A phenylalanine, with a leucine and an isoleucine nearby, gives a distinctly oily character to one helical stretch of the target, an HPr family phosphocarrier protein from Eubacteriales.

The target's sequence is: METATILLDNGDKVNRFVTAMSKYRCPIHLTTKRYKVDAKSLIGIFGMDLTKPLTVEIGTPNHQVEREQIDAVLQDLEEFAVSAAL

The binder is a nanobody that starts as: EVQLVESGGGLVQAGGSLRLSCAASGFTVSSHEMYWYRQAPGKEREWVAAINSDGVTVYADSVKGRFTISRDNSKNTVYLQMNSLKPEDTAVYYCNVILRSEDYDSPAYWGQGTQVTVSS

Predicted structure:
């Protein structure tokens, strides 16, 4: 299971994020300290506190994801990075 | 076999209405979050509306107040009622579902799309 940190602080980002994650067959979740939701669920995501960084979890303990898929997901996540570092 | 078949598209004048249907087979629509997306020529596909198993709905800002997503569980069908149509609503409309599995991939399924053309 691989993770990344993102910020989805407006509805356009949420729309683009869900659309991008929906391309992948593997399980992908968004987590905070209190909540875990399906990264492909728009309704679930709008229920989270979007003013704060979110952790993306790629795969689950019971579902190993191929390296190529993980790398593709991580590449798509770059536009949602928390910092302006890149 | 999972299938999604959209229908109800067509040519309509601005200000008019259309009702799109998405007939589903191979799964139960009331047990999943169902989506409508659209793609205009030369643009990226964009989300329009969603309805979950609890009947909660959400809409993109560009269609809020004009479009209504609903479903008929006895027909295993999802609808998109489109009112006050504008030329910028011209697009191919797709329905979509993601079937989750705890132990396997969670594949996304798309219909073939139905064309909506709004003339001024």
């Amino acid at each position: 299971m691989e993770t990344a940190t993102i910020l989805l602080d407006n509805g356009d980002k949420v729309n683009r994020f869900v659309t991008a994650m929906s391309k992948y067959r593997c399980p992908i979740h968004l987590t905070t300290k209190r909540y875990k939701v399906d990264a492909k669920s728009l309704i679930g995501i709008f229920g989270m506190d979007l003013t704060k960084p979110l952790t993306v979890e790629i795969g689950t303990p019971n579902h190993q994801v191929e390296r190529e898929q993980i790398d593709a997901v991580l590449q798509d996540l770059e536009e949602f990075a928390v910092s302006a570092a890149l | 076999e999972v299938q999604l078949v959209e229908s109800g598209g067509g040519l309509v004048q601005a200000g008019g209405s259309l009702r799109l249907s998405c007939a589903a087979s191979g799964f139960t629509v009331s047990s999943h979050e169902m989506y409508w997306y659209r793609q205009a020529p030369g643009k990226e596909r964009e989300w329009v509306a969603a309805i979950n198993s609890d009947g909660v709905t959400v809409y993109a800002d560009s269609v809020k107040g004009r479009f209504t997503i609903s479903r008929d569980n006895s027909k295993n069908t999802v609808y998109l009622q489109m009112n006050s149509l504008k030329p910028e609503d011209t697009a191919v409309y797709y329905c979509n579902v993601i079937l989750r599995s705890e132990d396997y991939d969670s594949p996304a399924y798309w219909g073939q799309g139905t064309q909506v053309t709004v003339s001024s």

Residues are numbered sequentially along each chain, without an antibody scheme. Every structure and every effect on binding here is computed, not measured. Each candidate is made from, and compared with, the working design, meaning the best so far. At first this is the starting nanobody, which cannot be placed on the target with confidence.

Is complex formation favoured or disfavoured by R100Y and E102D? It is predicted to be disfavoured. These CDR3 replacements trade a positive charge for an aromatic ring and shorten an acidic side chain. Neither design has a reliable pose, so contacts cannot explain the decline, and the pair is dropped.

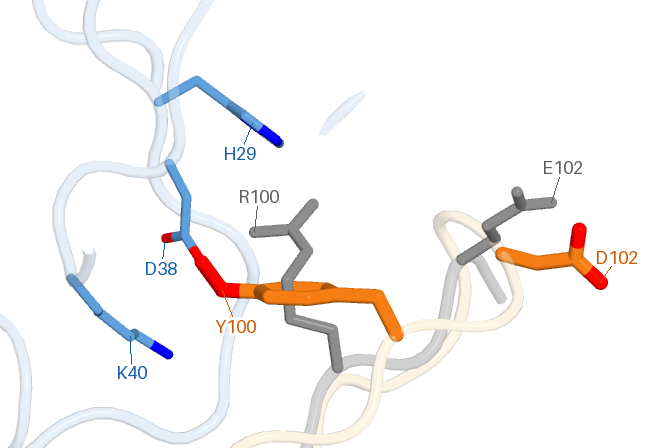
R100Y and E102D are shown near target His29, Asp38 and Lys40, with old side chains gray, new ones orange and target residues blue. Dashes in these pictures mark polar contacts in a single prediction; the text counts only contacts that most of the models share.

Suppose R100K and D105N are introduced: what happens to binding? It is expected to weaken. CDR3 keeps a positive charge at position 100 and loses a negative one at 105. The placement remains uncertain, and neither replacement can be blamed alone. The starting design stays.

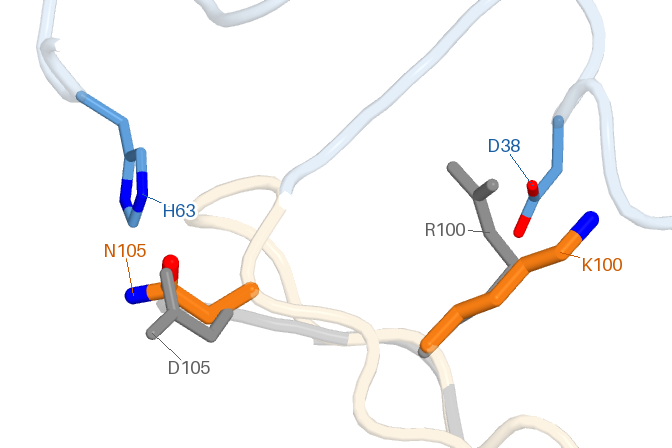
D105N and R100K appear with target Asp38 and His63, the old binder laid onto the new pose.

Would a candidate with Y35N and Y104P bind less well than the working design? Yes, according to the prediction. The binder loses aromatic rings in CDR1 and CDR3, and proline restricts the latter loop's backbone. With no trustworthy pose to interpret, the cause is open, and neither is kept.

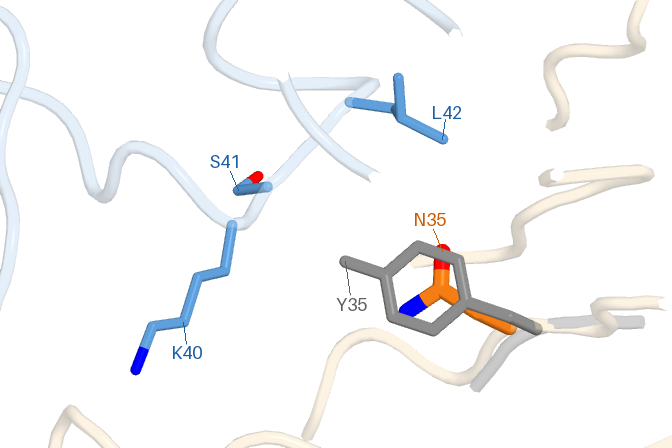
Y35N is shown beside target Lys40, Ser41 and Leu42.

Do V58L and A108P help, hurt or make no difference? They help predicted binding. The nanobody now has a credible pose, with its CDR2 Leu58 against the target's helical Ile43 and Phe46, and its CDR3 Pro108 against target Ser22. The longer leucine plausibly reaches the oily patch better, while proline may steady the loop, though their shares cannot be separated. Both enter the working design.

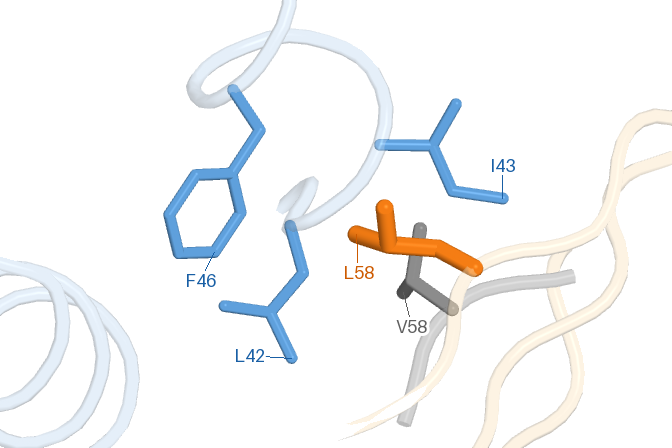
V58L is shown with target Leu42, Ile43 and Phe46.

Do E33M and S106Q favour or disfavour the complex? They strongly disfavour it in the model. In CDR1, Glu33 hydrogen-bonds to target Ser41 and to the backbone of target Leu42 and Ile43, whereas Ser106 in CDR3 only grazes target Arg25. Methionine cannot reproduce a carboxylate's hydrogen bonds, which is the likelier reason that the candidate has no dependable pose. Both are discarded.

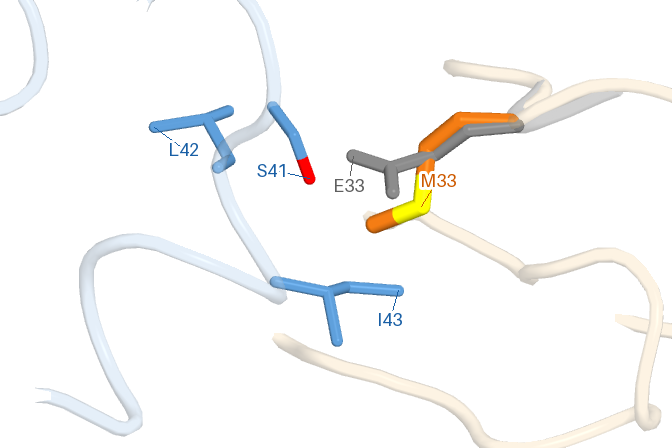
E33M appears with target Ser41, Leu42 and Ile43, the candidate laid onto the earlier design's pose.

If Y35N and D105N are introduced, what becomes of binding? Little change is predicted. The binder's Tyr35 hydrogen-bonds to the backbone of target Lys40 and Leu42 and rests on that leucine, which asparagine hardly reaches. Binder Glu33 also loses its bond to the target's Ile43 backbone. At binder position 105, asparagine turns a salt bridge with target Lys40 into a hydrogen bond, but removes a negative charge close to target Asp38. That relief may offset the losses, or both replacements may matter little. The working design is unchanged.

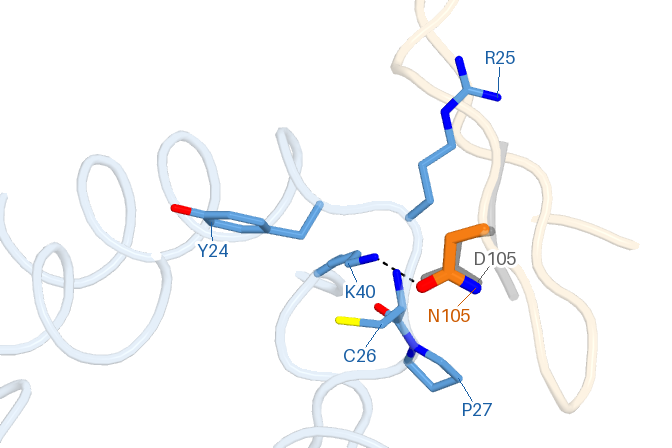
D105N is shown with target Tyr24, Arg25, Cys26, Pro27 and Lys40.

Would Y104F with D105G bind less well than the working design? Yes, far less well, by prediction. The binder's Tyr104 only brushes target Arg25, but its Asp105 pairs backbone to backbone with that arginine and forms the salt bridge to target Lys40. Glycine removes the side chain and may loosen CDR3, although the lost tyrosine hydroxyl could contribute too. The pose becomes uncertain, and the pair is rejected.

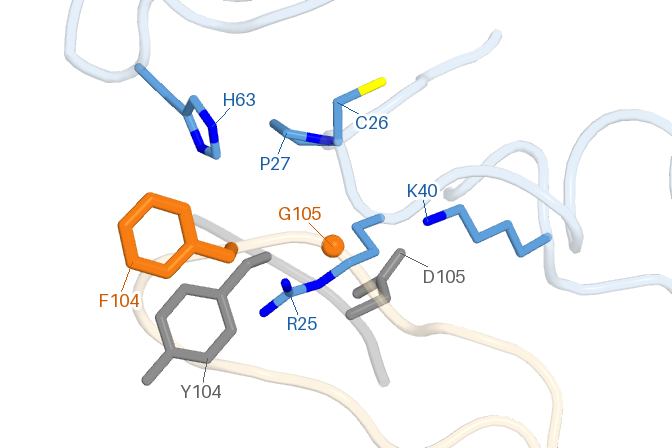
D105G and Y104F are shown with target Arg25, Cys26, Pro27, Lys40 and His63.

Is R100K alone helpful, harmful or neutral? It is computed to be helpful. The binder's Arg100 lies against target Asp38 and forms a salt bridge with it, and lysine keeps the bridge with less packing. The contacts do not explain the gain, though the slimmer charged group may be easier to accommodate. Lys100 joins the working design, despite having been part of a losing pair on the starting sequence.

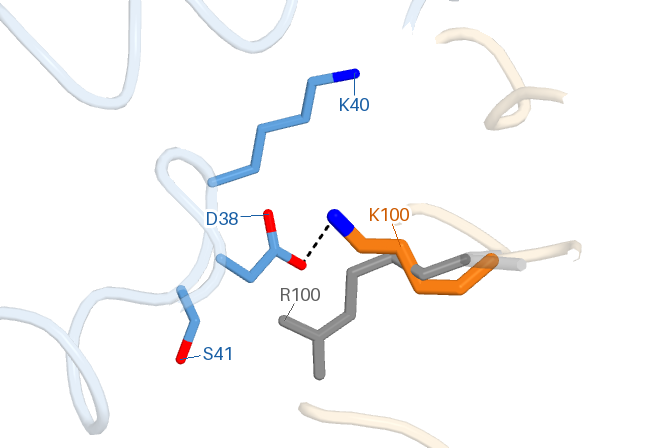
R100K is shown with target Asp38, Lys40 and Ser41.

Is association favoured or disfavoured by D103E and D105R? It is heavily disfavoured in the prediction. In CDR3, Glu103 keeps a backbone hydrogen bond to target His63 and adds packing there. The binder's Arg105 gains a salt bridge to target Asp38 and touches target Arg25 and Pro27, but puts a positive charge beside target Lys40, formerly a salt-bridge partner. That repulsion may outweigh the added contacts, though the effect of Glu103 is not separated out. Neither is retained.

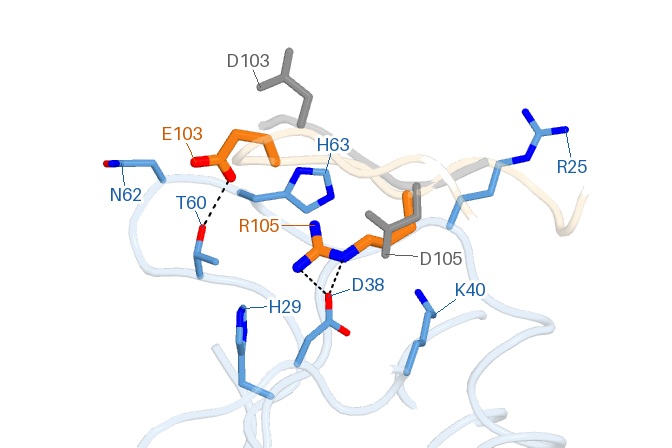
D105R and D103E are shown with target residues including Arg25, Asp38, Lys40 and His63.

Suppose the same positions receive D103Y and D105H: how does binding respond? It is expected to improve. The binder's Tyr103 gives up the backbone hydrogen bond and lies against target Asn62 and His63. Its His105 preserves the backbone pairing with target Arg25, nestles against target Arg25, Pro27 and Lys40, and hydrogen-bonds to the lysine. A largely neutral, polar ring plausibly suits a spot flanked by opposite charges, but the credit belongs to the pair. Both are carried forward.

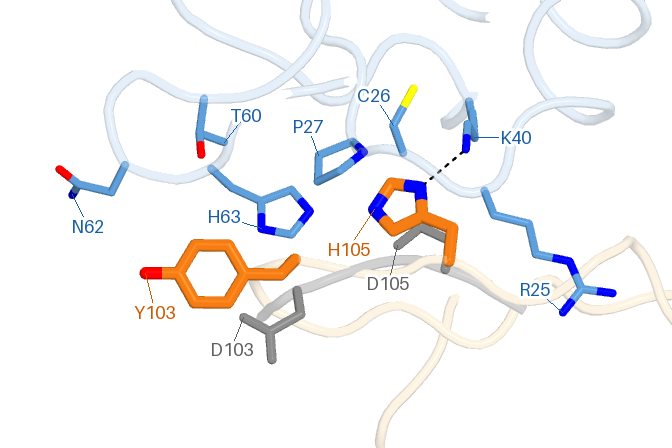
D105H and D103Y are shown with target residues including Arg25, Pro27, Lys40, Asn62 and His63.

Would a candidate carrying Y35T and N52D bind less well than the working design? Yes, its modelled binding is much weaker. Threonine loses the tyrosine's hydrogen bonds to the backbone of target Lys40 and Leu42, while Asp52 in CDR2 still meets target Ile43. Elsewhere, binder Glu33 loses its bond to the target's Ile43 backbone and binder Tyr103 leaves target Asn62. New contact between framework Trp47 and target Phe46 apparently does not compensate, and the candidate is set aside.

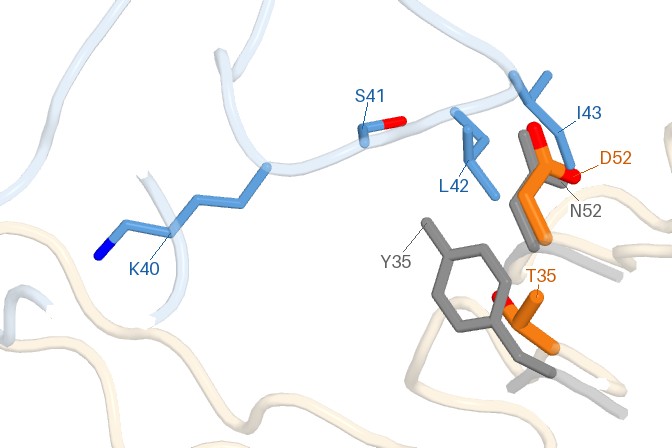
Y35T and N52D are shown with target Lys40, Ser41, Leu42 and Ile43.

Does N52D by itself help, hurt or do nothing? It hurts predicted binding. Both side chains lie against target Ile43, so the likely cost is holding a charge against a hydrophobic group. The decline is smaller than the previous candidate's, suggesting that Y35T adds harm of its own there. The binder keeps Asn52.

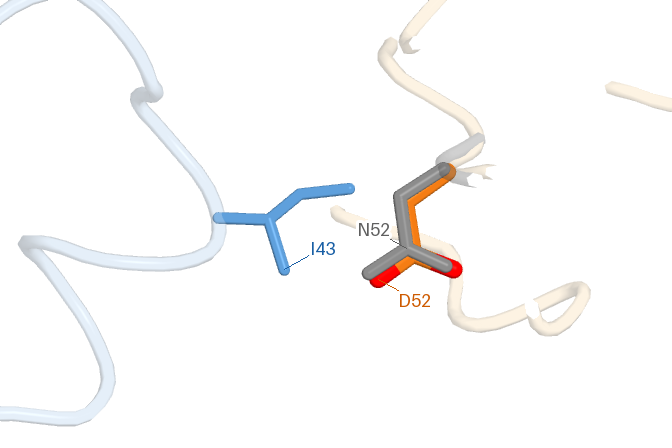
N52D is shown beside target Ile43.

Do E102F and P107I favour or disfavour complex formation? They are computed to disfavour it sharply. In CDR3, Glu102 only skims target Pro27 and Thr60, while Pro107 sits against target Arg25. The candidate cannot be placed reliably. Losing proline's rigidity or exposing an oily ring could each be responsible, and both replacements are dropped.

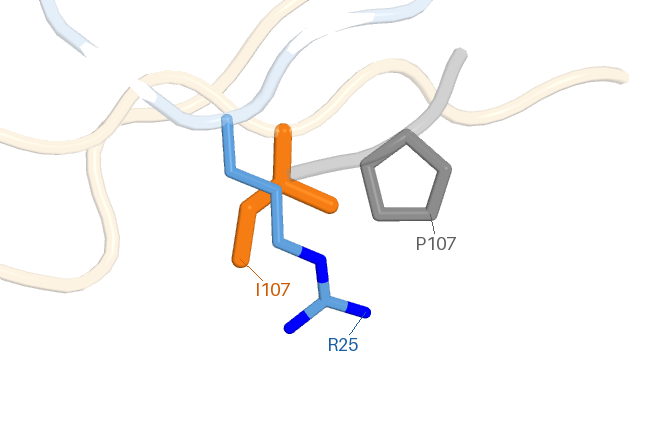
P107I is shown beside target Arg25.

What happens to binding if Y103W and P108M are introduced? It is predicted to weaken greatly. The binder's Tyr103 rests on target Asn62 and His63, and its Pro108 on target Ser22, but no credible pose survives their replacement. Tryptophan may be too bulky, or methionine may free a loop that proline holds in shape. The working design stands.

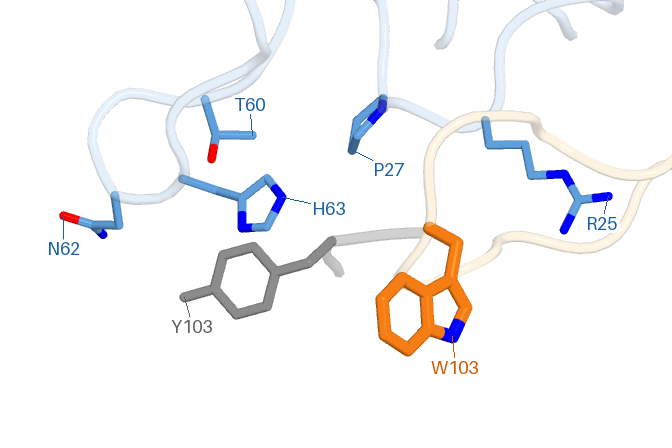
Y103W appears with target Arg25, Pro27, Thr60, Asn62 and His63, the candidate laid onto the earlier design's pose.

Would L58G with H105Y bind less well than the working design? Yes, the model has it binding far less well. The binder's Leu58 covers target Leu42, Ile43 and Phe46, which glycine has no side chain to do. Tyrosine may also fit poorly where the binder's His105 meets target Pro27 and Lys40. Without a convincing pose either explanation remains possible, and neither replacement is kept.

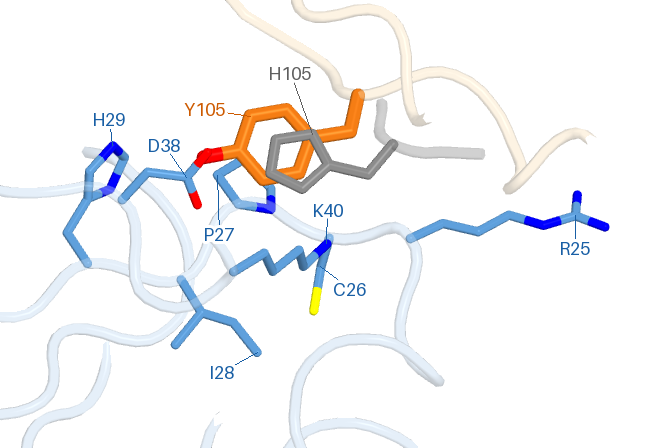
H105Y is shown with target residues including Arg25, Pro27, Asp38 and Lys40.

How does I51L rate: helpful, harmful or neutral? It is neutral in the prediction. Either side chain at this CDR2 position makes only glancing contact with target Ile43, so exchanging one isomer for another probably alters little at the interface. The working design keeps Ile51.

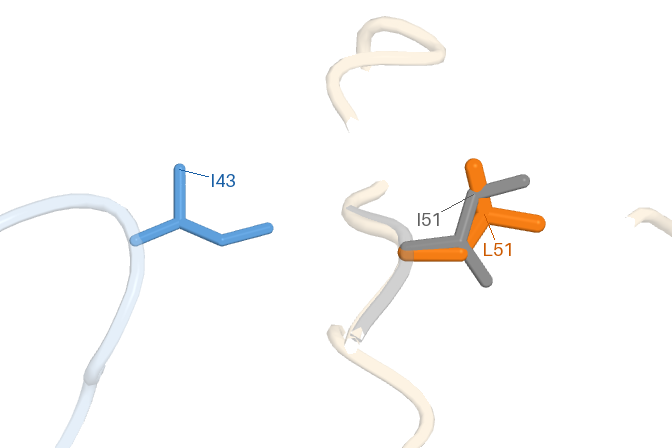
I51L is shown near target Ile43.

Is the complex favoured or disfavoured by A50L and V56I? It is strongly disfavoured, as modelled. Both CDR2 positions already touch target Ile43 and continue to, with Leu50 also reaching target Leu42. However, binder Glu33 loses its packing against target Ser41 and its hydrogen bonds to the backbone of target Leu42 and Ile43. The added bulk seems to push that glutamate out of place, and the pair is rejected.

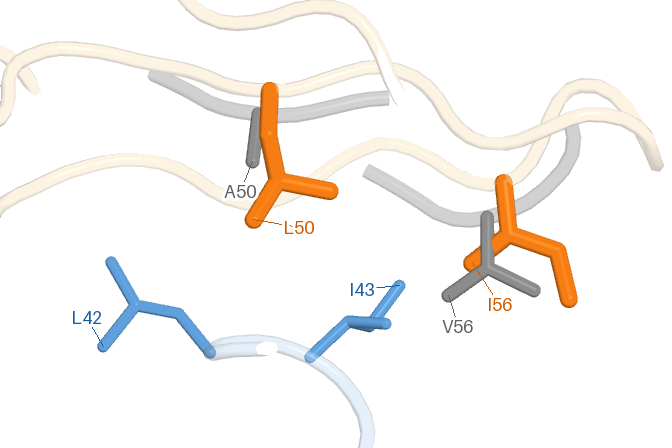
A50L and V56I are shown with target Leu42 and Ile43.

The best design overall carries V58L, R100K, D103Y, D105H and A108P. Its predicted binding is far better than the starting nanobody's, and its interface is modelled with moderate confidence.

Its sequence is: EVQLVESGGGLVQAGGSLRLSCAASGFTVSSHEMYWYRQAPGKEREWVAAINSDGVTLYADSVKGRFTISRDNSKNTVYLQMNSLKPEDTAVYYCNVILKSEYYHSPPYWGQGTQVTVSS

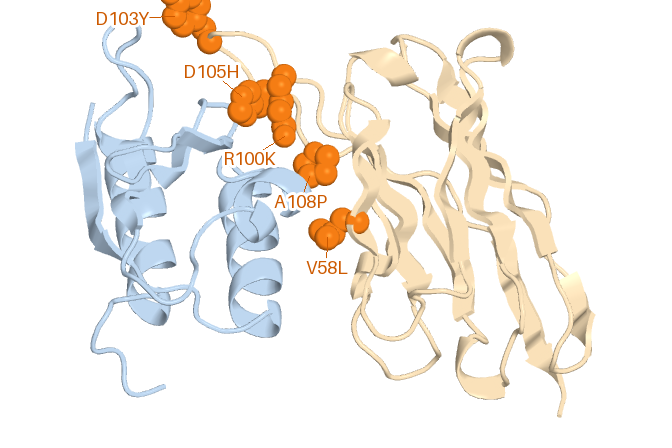
The whole final complex is shown with the target pale blue, the binder pale orange and the side chains that differ from the start as orange spheres.

Against this target, the predictions favour a binder that covers target Leu42, Ile43 and Phe46 with a hydrophobic side chain such as Leu58, supported by compact, uncharged Ala50, Asn52 and Val56 and by framework Trp47. Beside that patch, they favour hydrogen bonds to the target's backbone from binder Glu33 and Tyr35, although asparagine at 35 is tolerated alongside D105N.

In CDR3, they favour lysine at 100 for target Asp38, tyrosine at 103 for target Asn62 and His63, and a polar, largely neutral residue such as histidine at 105, bonding to target Lys40 and the backbone of target Arg25. Prolines at 107 and 108 meet target Arg25 and Ser22. The predictions argue against a negative charge at binder position 52 and, on the weaker evidence of paired replacements, against losing the carboxylate at 33, threonine at 35, extra bulk at 50 and 56, glycine at 58, glycine or a large residue at 105, and replacing either proline.